# Designing a minibinder against an HxlR-type helix-turn-helix protein

The target was an HTH hxlR-type domain-containing protein, a member of a helix-turn-helix family known for binding DNA.

Target sequence: MRKCQTTFVSGIDAAIDVVGGKWKVLILWALSDGAKRFSELRRCLAGVSEKMLIQHLRELERDEVVHREVHHAVPPRVEYSLTGLGLSLIEALRPLGAWGCDHKTRLEEIRNGSASVAGGAAATSPSPAVPRSRTAPS

Starting binder, a 69-residue minibinder: SSFSKLSKEYQELLIETGRLVEAQMLRILKEALESPDGGGALKKAIAAIKEYEEDYLDYVIMKIADANN

Computed backbone of the complex, before any changes:
């Protein structure tokens, strides 16, 4: 909650803030096919700690991207699901996922080739990023 | 995770819910042990008990997270 920005420079800034980091996107993907319990999410997300998953779910709930439902039973059954806003966010992320699928093998080859060629220091990275690119609102 | 950070009311709720869950799990186990289908009934009972344990722990995790909000 307290770490959230309350104002954003641009639309892309807002989107990045909401999905920030690998785990939040993976949580959204795991919920795209239906509601899941915390224990089910933990099993879907190999390597995430309980502490990290708890924190990310709280943040996604505060942003109203994820809904938490407590079904009255003994014991109570706690499930997490995507809200309408969460569903719209998954749809906005889908092209990015497709880009990843299209290029993951190439990216793996580039990183493996870079690792095996890294000793050839003659290849300066020619990419100073375009520095302070003009802040056009997006 | 700090159970001691929960209000006394929340602590009592979690403990009481846990007692109800334990009673239900023991009832399921007792029924399976008395079943003429022995091994099959016991296998189903163990699966059900694991499910109840997970639901209770998910609920506890949620309550602790809410208290730290």

The site on the target combined helical residues (Phe38, Ser39, Arg43, Glu50, Ile54, Arg58, Arg62), strand residues (Arg68, Val70, Arg77, Val78, Tyr80) and loop residues (Arg37, Val74, Pro75, Pro76). The binder met it mainly through its second helix.

All structures and binding outcomes here were computed, and none was checked by experiment. Each candidate was made from the best design so far, called the parent, and compared with it.

## 1. Y56F

Given Y56F, the candidate was expected to surpass the parent in binding. The binder's Tyr56, in helix 2, rested against the target's Pro75, and phenylalanine kept that contact. Aromatic faces suit proline rings, and the tyrosine hydroxyl had no hydrogen bond to the target to lose. A more nonpolar ring may have fitted better, though the unchanged contact did not establish why. Phe56 was carried forward.

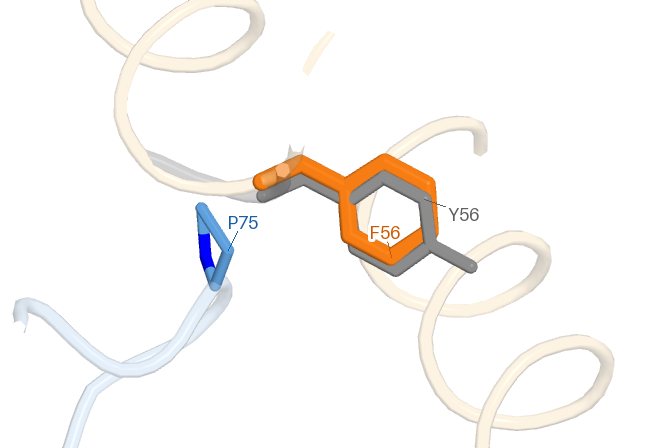
Y56F beside the target's Pro75, with the old side chain gray, the new one orange and target residues blue. In every panel, a dashed line is a polar contact in that particular model; the text follows the consensus of the predictions, so the two can differ.

## 2. F56M/D58M/I61F

Next came F56M/D58M/I61F, which hurt predicted binding badly. In the parent's helix 2, Phe56 touched the target's Pro75, Ile61 touched its Phe38, and Asp58 lay against its Phe38 while hydrogen-bonding to Ser39 and that serine's backbone. The candidate could not be placed reliably on the target. Methionine is a poor substitute for a carboxylate as a hydrogen-bond acceptor, but any of the three edits could have contributed. The parent was kept.

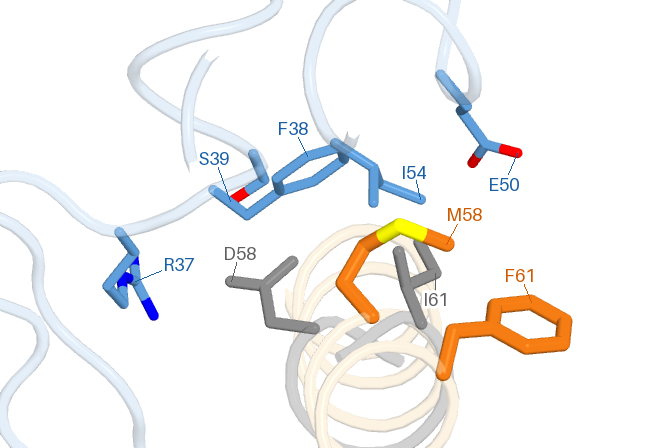
D58M and I61F near the target's Arg37, Phe38, Ser39, Glu50 and Ile54.

## 3. V21T

If V21T were made, binding would probably be severely compromised, according to the prediction. The binder's Val21, in helix 1, nestled against the target's Val74 and Pro75; with threonine, no dependable bound arrangement emerged. Threonine has nearly the shape of valine but trades a methyl for a hydroxyl, and the contacts did not explain why so small a change cost so much in this parent. The edit was set aside.

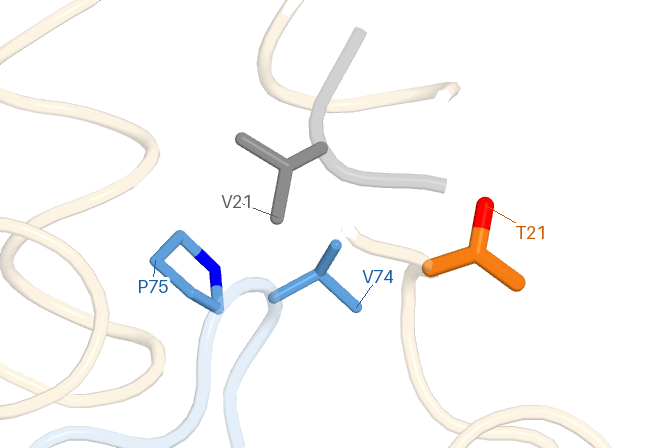
V21T laid onto the parent's pose, beside the target's Val74 and Pro75.

## 4. V21I/D58P/N69L

For V21I/D58P/N69L, the predicted direction of binding was steeply downward. The binder's Val21 had touched the target's Val74 and Pro75, Asp58 had engaged its Phe38 and Ser39, and the terminal Asn69 had leaned on its Arg58. The candidate's placement was uncertain. Proline was a natural suspect, since it removes the carboxylate and tends to kink a helix, but it was not tested alone. The parent stood.

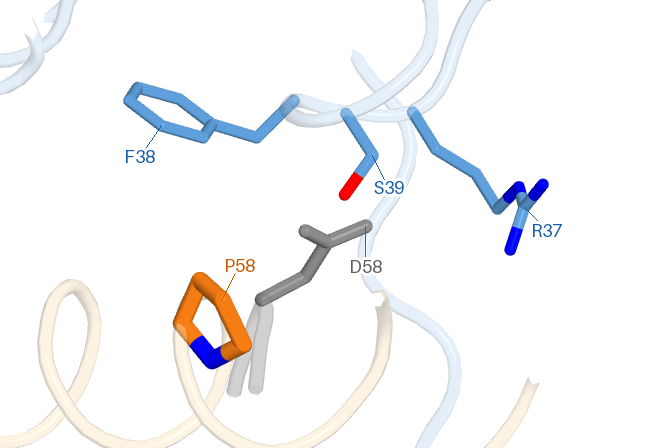
D58P superimposed on the parent's pose, near the target's Arg37, Phe38 and Ser39.

## 5. L20V/Y52I/M62S

With L20V/Y52I/M62S, the candidate was expected to fall short of the parent. The binder's Leu20, in helix 1, only grazed the target's Val74. In helix 2, Tyr52 sat against the target's Pro75, and Met62 reached across its strand residues Arg68, Val70 and Val78. No trustworthy complex was obtained. All three side chains shrank, and serine in particular seemed too short and polar to cover two valines. None of the edits was kept.

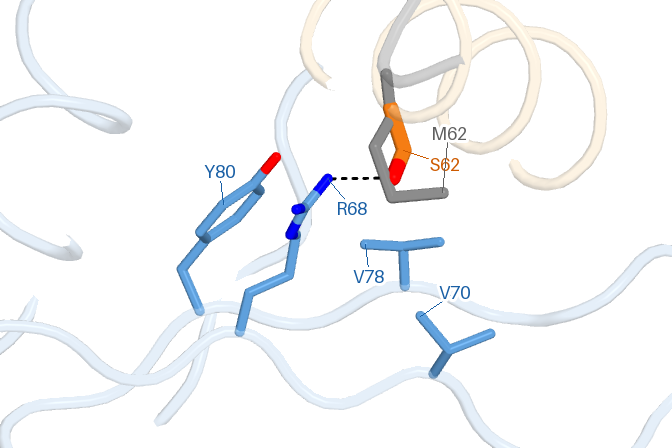
M62S facing the target's Arg68, Val70, Val78 and Tyr80.

## 6. Q24H/E54D/A65L

Consider Q24H/E54D/A65L, which did heavy damage to modelled binding. The binder's Gln24 had brushed the target's Val74, Glu54 had formed salt bridges with its Arg37 and Arg43, and Ala65 had touched its Ile54. How the candidate would dock was unresolved. Aspartate keeps the charge but has less reach, and leucine needs more room than alanine; either could have mattered, as could the histidine. The parent was retained.

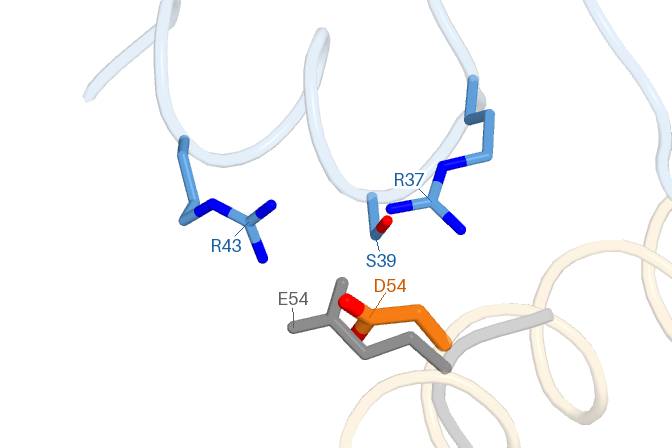
E54D near the target's Arg37, Ser39 and Arg43.

## 7. D58W

Were D58W made, binding would probably be greatly weakened. The binder's Asp58 had fitted against the target's Phe38 and Ser39, hydrogen-bonding to the serine and its backbone. With tryptophan, the model found no convincing way to seat the binder. This single edit isolated the position: a bulky ring might look attractive beside phenylalanine, but the spot apparently favored a compact hydrogen-bond acceptor. Asp58 stayed.

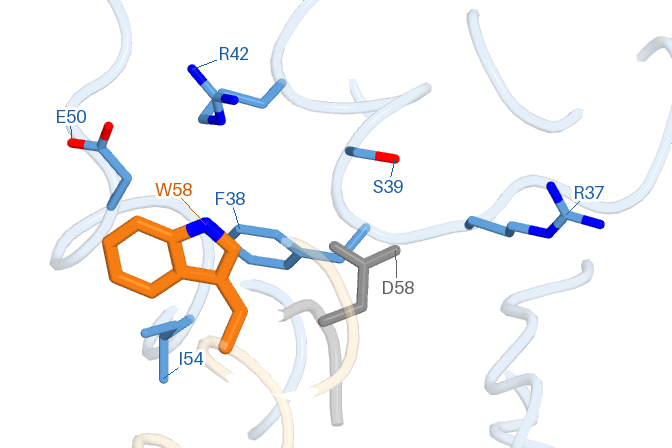
D58W among the target's Arg37, Phe38, Ser39, Arg42, Glu50 and Ile54.

## 8. Q24Y/E51Y/Y59V

Q24Y/E51Y/Y59V sent predicted binding sharply downward. In the parent, Gln24 skimmed the target's Val74, Glu51 paired with its Arg37, and Tyr59 covered its Pro76 and Val78. The candidate had no well-defined position on the target. Valine offers much less surface than an aromatic ring and is less comfortable in a helix, but its effect could not be separated from those of the two new tyrosines. The parent continued unchanged.

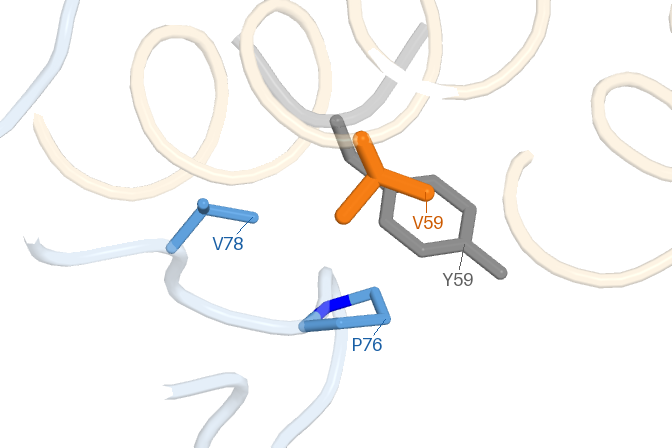
Y59V overlaid on the parent's pose, next to the target's Pro76 and Val78.

## 9. Q24K

Given Q24K, the candidate was expected to bind better than the parent. The binder's Gln24, in helix 1, had hardly reached the target's Val74. Lysine lay against that valine and hydrogen-bonded to its backbone. The gain probably drew on both parts of lysine: a long hydrocarbon stem for nonpolar contact, and an amino tip able to donate to a loop carbonyl. Lys24 joined Phe56 in the new parent.

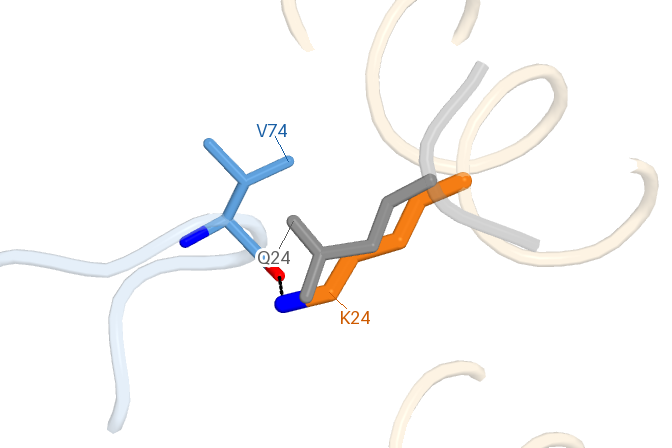
Q24K beside the target's Val74.

## 10. V21T/M25I/Y52I

Now take V21T/M25I/Y52I, which strongly harmed predicted binding. The binder's Val21 and Tyr52 both touched the target's Pro75, whereas Met25, in helix 1, had no lasting target contact. The candidate yielded no reliable binding geometry. Altering two neighbors of the proline at once may have upset the fit around it, though an effect of Ile25 on the binder's own fold was also possible. The candidate was dropped.

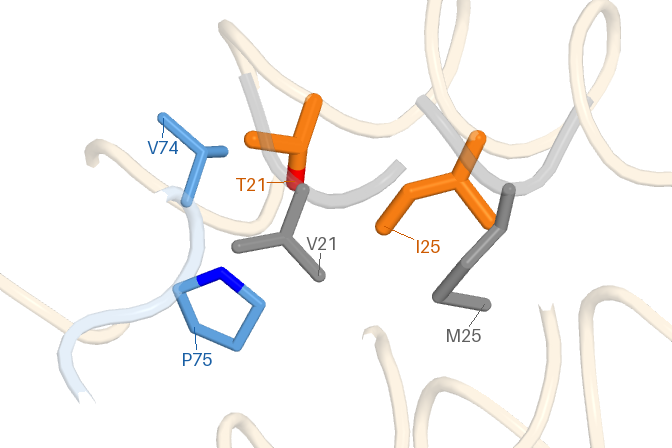
V21T and M25I mapped onto the parent's pose, near the target's Val74 and Pro75.

## 11. K24N/D55T/M62P

If K24N/D55T/M62P were introduced, binding would probably suffer greatly. The binder's Lys24 had held the target's Val74, Asp55 had bridged its Arg37 and Arg77 while touching Pro75, and Met62 had covered its Arg68, Val70 and Val78. The bound orientation became doubtful. Losing a charge between two arginines and putting proline into helix 2 were both plausible causes, alongside the shorter residue at binder position 24. The parent remained in place.

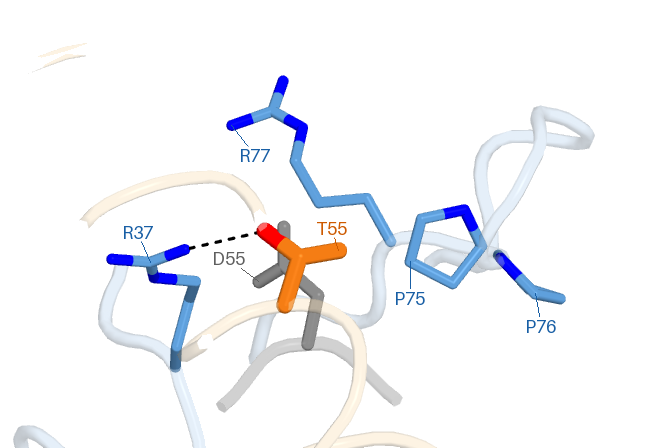
D55T near the target's Arg37, Pro75, Pro76 and Arg77.

## 12. D58W

For D58W, now in the parent carrying Lys24, predicted binding went far downward. The binder's Asp58 had again touched the target's Phe38 and hydrogen-bonded to Ser39, and the tryptophan candidate again could not be docked with any certainty. The added contact from helix 1 evidently did not compensate. Two matching results strengthened the case for aspartate, which was retained.

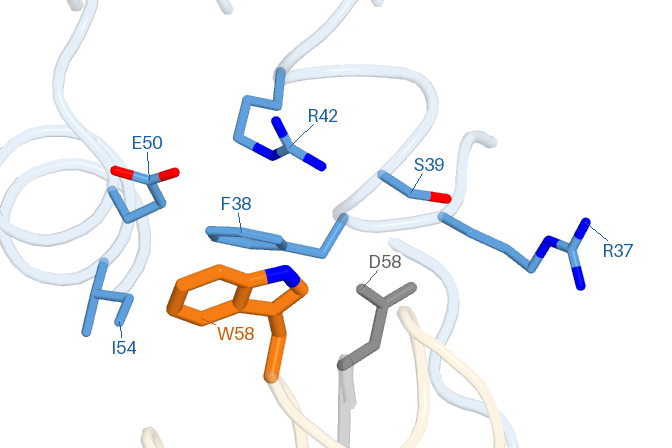
D58W with the target's Arg37, Phe38, Ser39, Arg42, Glu50 and Ile54.

## 13. K24N/Y52A/D55N

With K24N/Y52A/D55N, the candidate was expected to fall far short of the parent. Here the new contacts could be read. The binder's Asn24 kept the hydrogen bond to the target's Val74 backbone but lost the nonpolar contact, and Ala52 still touched the target's Pro75. Asn55 also touched that proline, but offered only a hydrogen bond to the target's Arg37 in place of salt bridges to Arg37 and Arg77. Reduced charge pairing and smaller side chains may have acted together. The edits were discarded.

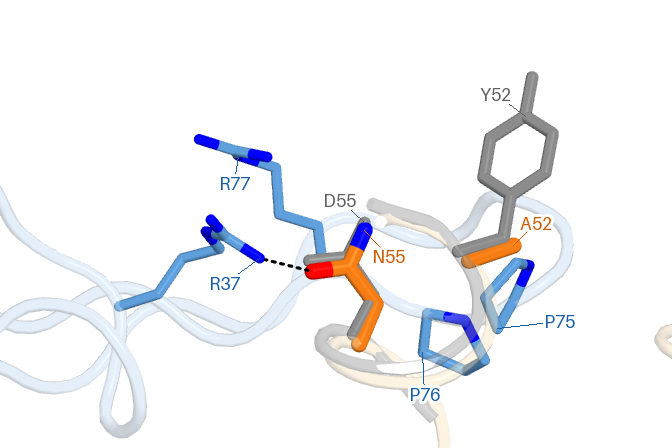
D55N and Y52A near the target's Arg37, Pro75, Pro76 and Arg77.

## 14. E54Q/F56T/D58S

We turn to E54Q/F56T/D58S, which hurt computed binding severely. The binder's Glu54 had paired with the target's Arg37 and Arg43, Phe56 had rested on its Pro75, and Asp58 had hydrogen-bonded to its Ser39. No credible placement was found. Glutamine and serine can form hydrogen bonds, but they removed two negative charges from an arginine-rich neighborhood. That offered one explanation, and the missing aromatic ring another. The parent was kept.

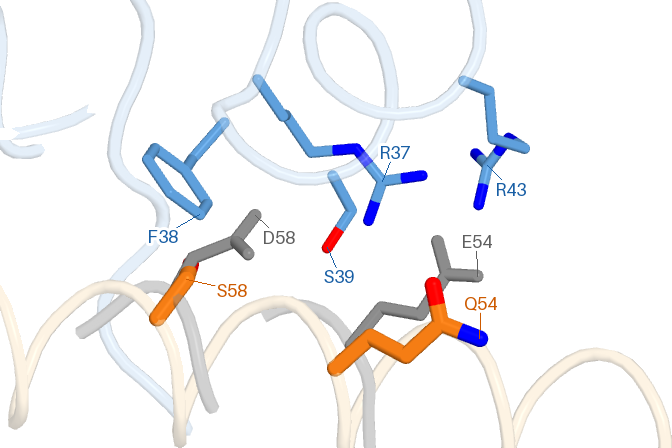
E54Q and D58S laid onto the parent's pose, near the target's Arg37, Phe38, Ser39 and Arg43.

## 15. V21T/E53I/N69D

If V21T/E53I/N69D were made, binding would probably be improved. The binder's terminal Asn69 had simply leaned on the target's Arg58; Asp69 kept that contact and added salt bridges to the target's Arg58 and Arg62. Thr21 touched the target's Pro75 as valine had, while Asp55 lost contact with it. Position 53, in helix 2, had no steady target contact before or after.

The new charge pairs were the likeliest source of the gain, although no candidate isolated them. V21T had been very costly alone in candidate 3, so its effect seemed to depend on the surrounding sequence. All three edits were carried forward.

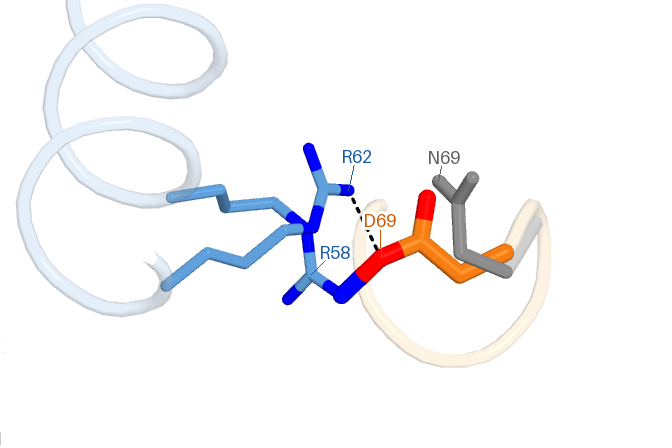
N69D beside the target's Arg58 and Arg62.

## 16. Y59F

For Y59F, predicted binding moved in no clear direction. The binder's Phe59 lay over the target's Pro76 and Val78 just as tyrosine had. This suggested that the ring supplied the useful contact and the hydroxyl added little. With no advantage to the edit, Tyr59 stayed.

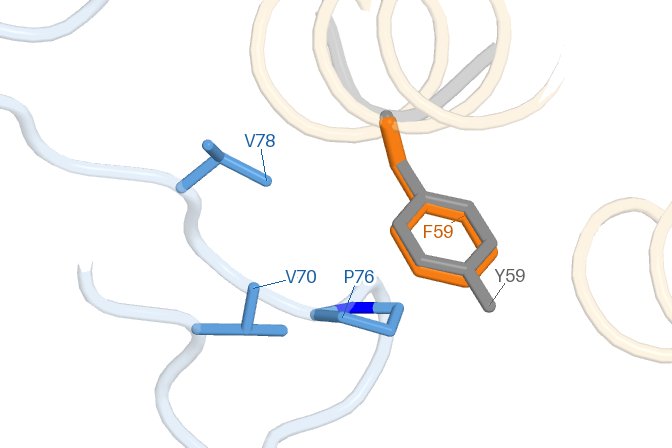
Y59F near the target's Val70, Pro76 and Val78.

## 17. E51Q

Given E51Q, the candidate was expected roughly to equal the parent. The binder's Gln51 still touched the target's Arg37, but without glutamate's salt bridge. Elsewhere, Glu54 lost its bridge to that arginine, Asp55 lost contact with the target's Arg77, and Ala65 gained contact with the target's Ile54. The contacts did not explain why these losses cost so little, but a charge at binder position 51 appeared dispensable here. The parent kept Glu51.

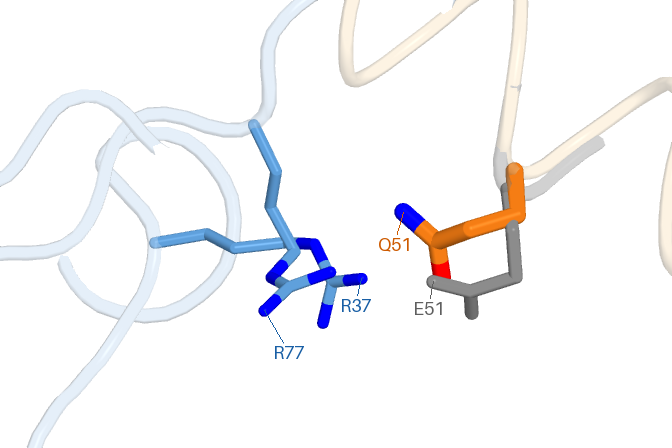
E51Q near the target's Arg37 and Arg77.

## 18. S1N/Y10I/Y52M

Consider S1N/Y10I/Y52M, which helped predicted binding. Binder positions 1, at the N-terminus, and 10, in helix 1, made no consistent target contact before or after. Met52 took over tyrosine's contact with the target's Pro75, and the binder's Ala65 came against the target's Ile54. Flexible methionine may have molded well to the proline, but the other edits could have acted through the binder's fold, so credit remained shared. All three were kept.

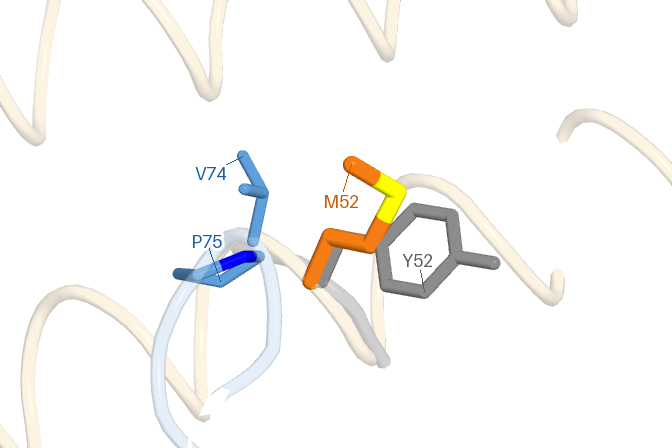
Y52M beside the target's Val74 and Pro75.

## What the target wants from a binder

Candidate 18 was the best design overall. It carried S1N/Y10I/V21T/Q24K/Y52M/E53I/Y56F/N69D and was predicted to bind far better than the starting design, with a confidently modelled interface.

Final sequence: NSFSKLSKEIQELLIETGRLTEAKMLRILKEALESPDGGGALKKAIAAIKEMIEDFLDYVIMKIADAND

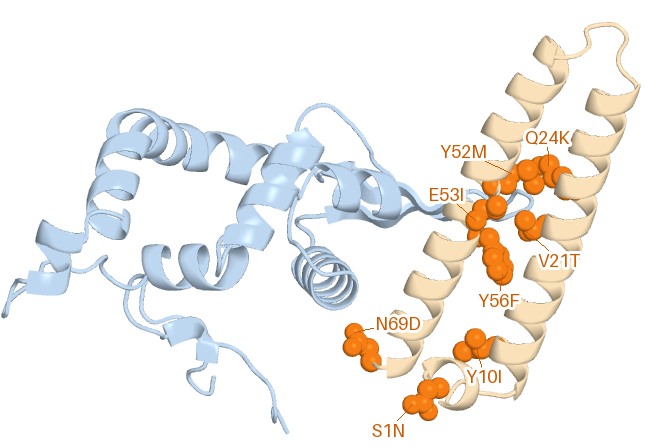
The final complex, with the target pale blue, the binder pale orange and the side chains that differ from the start shown as orange spheres.

The predictions favored acidic side chains along the binder's second helix and C-terminus. The binder's Asp58 had the most direct support, hydrogen-bonding to the target's Ser39 and, in the final model, pairing with its Arg37. The binder's Glu54 and Asp55 engaged the target's Arg37, Arg43 and Arg77, while Asp66 and Asp69 engaged its Arg58, Arg62 and Arg68. The binder's Glu51, finally paired with the target's Arg77, had tolerated replacement by glutamine.

Between these charges, the models favored nonpolar cover. The binder's Met52 and Phe56, together with Thr21, surrounded the target's Pro75, and a long donor, Lys24, reached the target's Val74 and its backbone. Either tyrosine or phenylalanine at binder position 59 suited the target's Pro76 and Val78. The binder's Met62 covered the target's strand valines, and Ile61 and Ala65 met its Ile54, with Ile61 also touching its Phe38.

The predictions argued most directly against tryptophan at binder position 58, and showed that threonine at 21 could not be assumed safe in another background. On weaker evidence from combined edits, they also discouraged proline in helix 2, shortening or neutralizing the binder's Glu54 and Asp55, and small side chains at binder positions 52, 56, 59 and 62.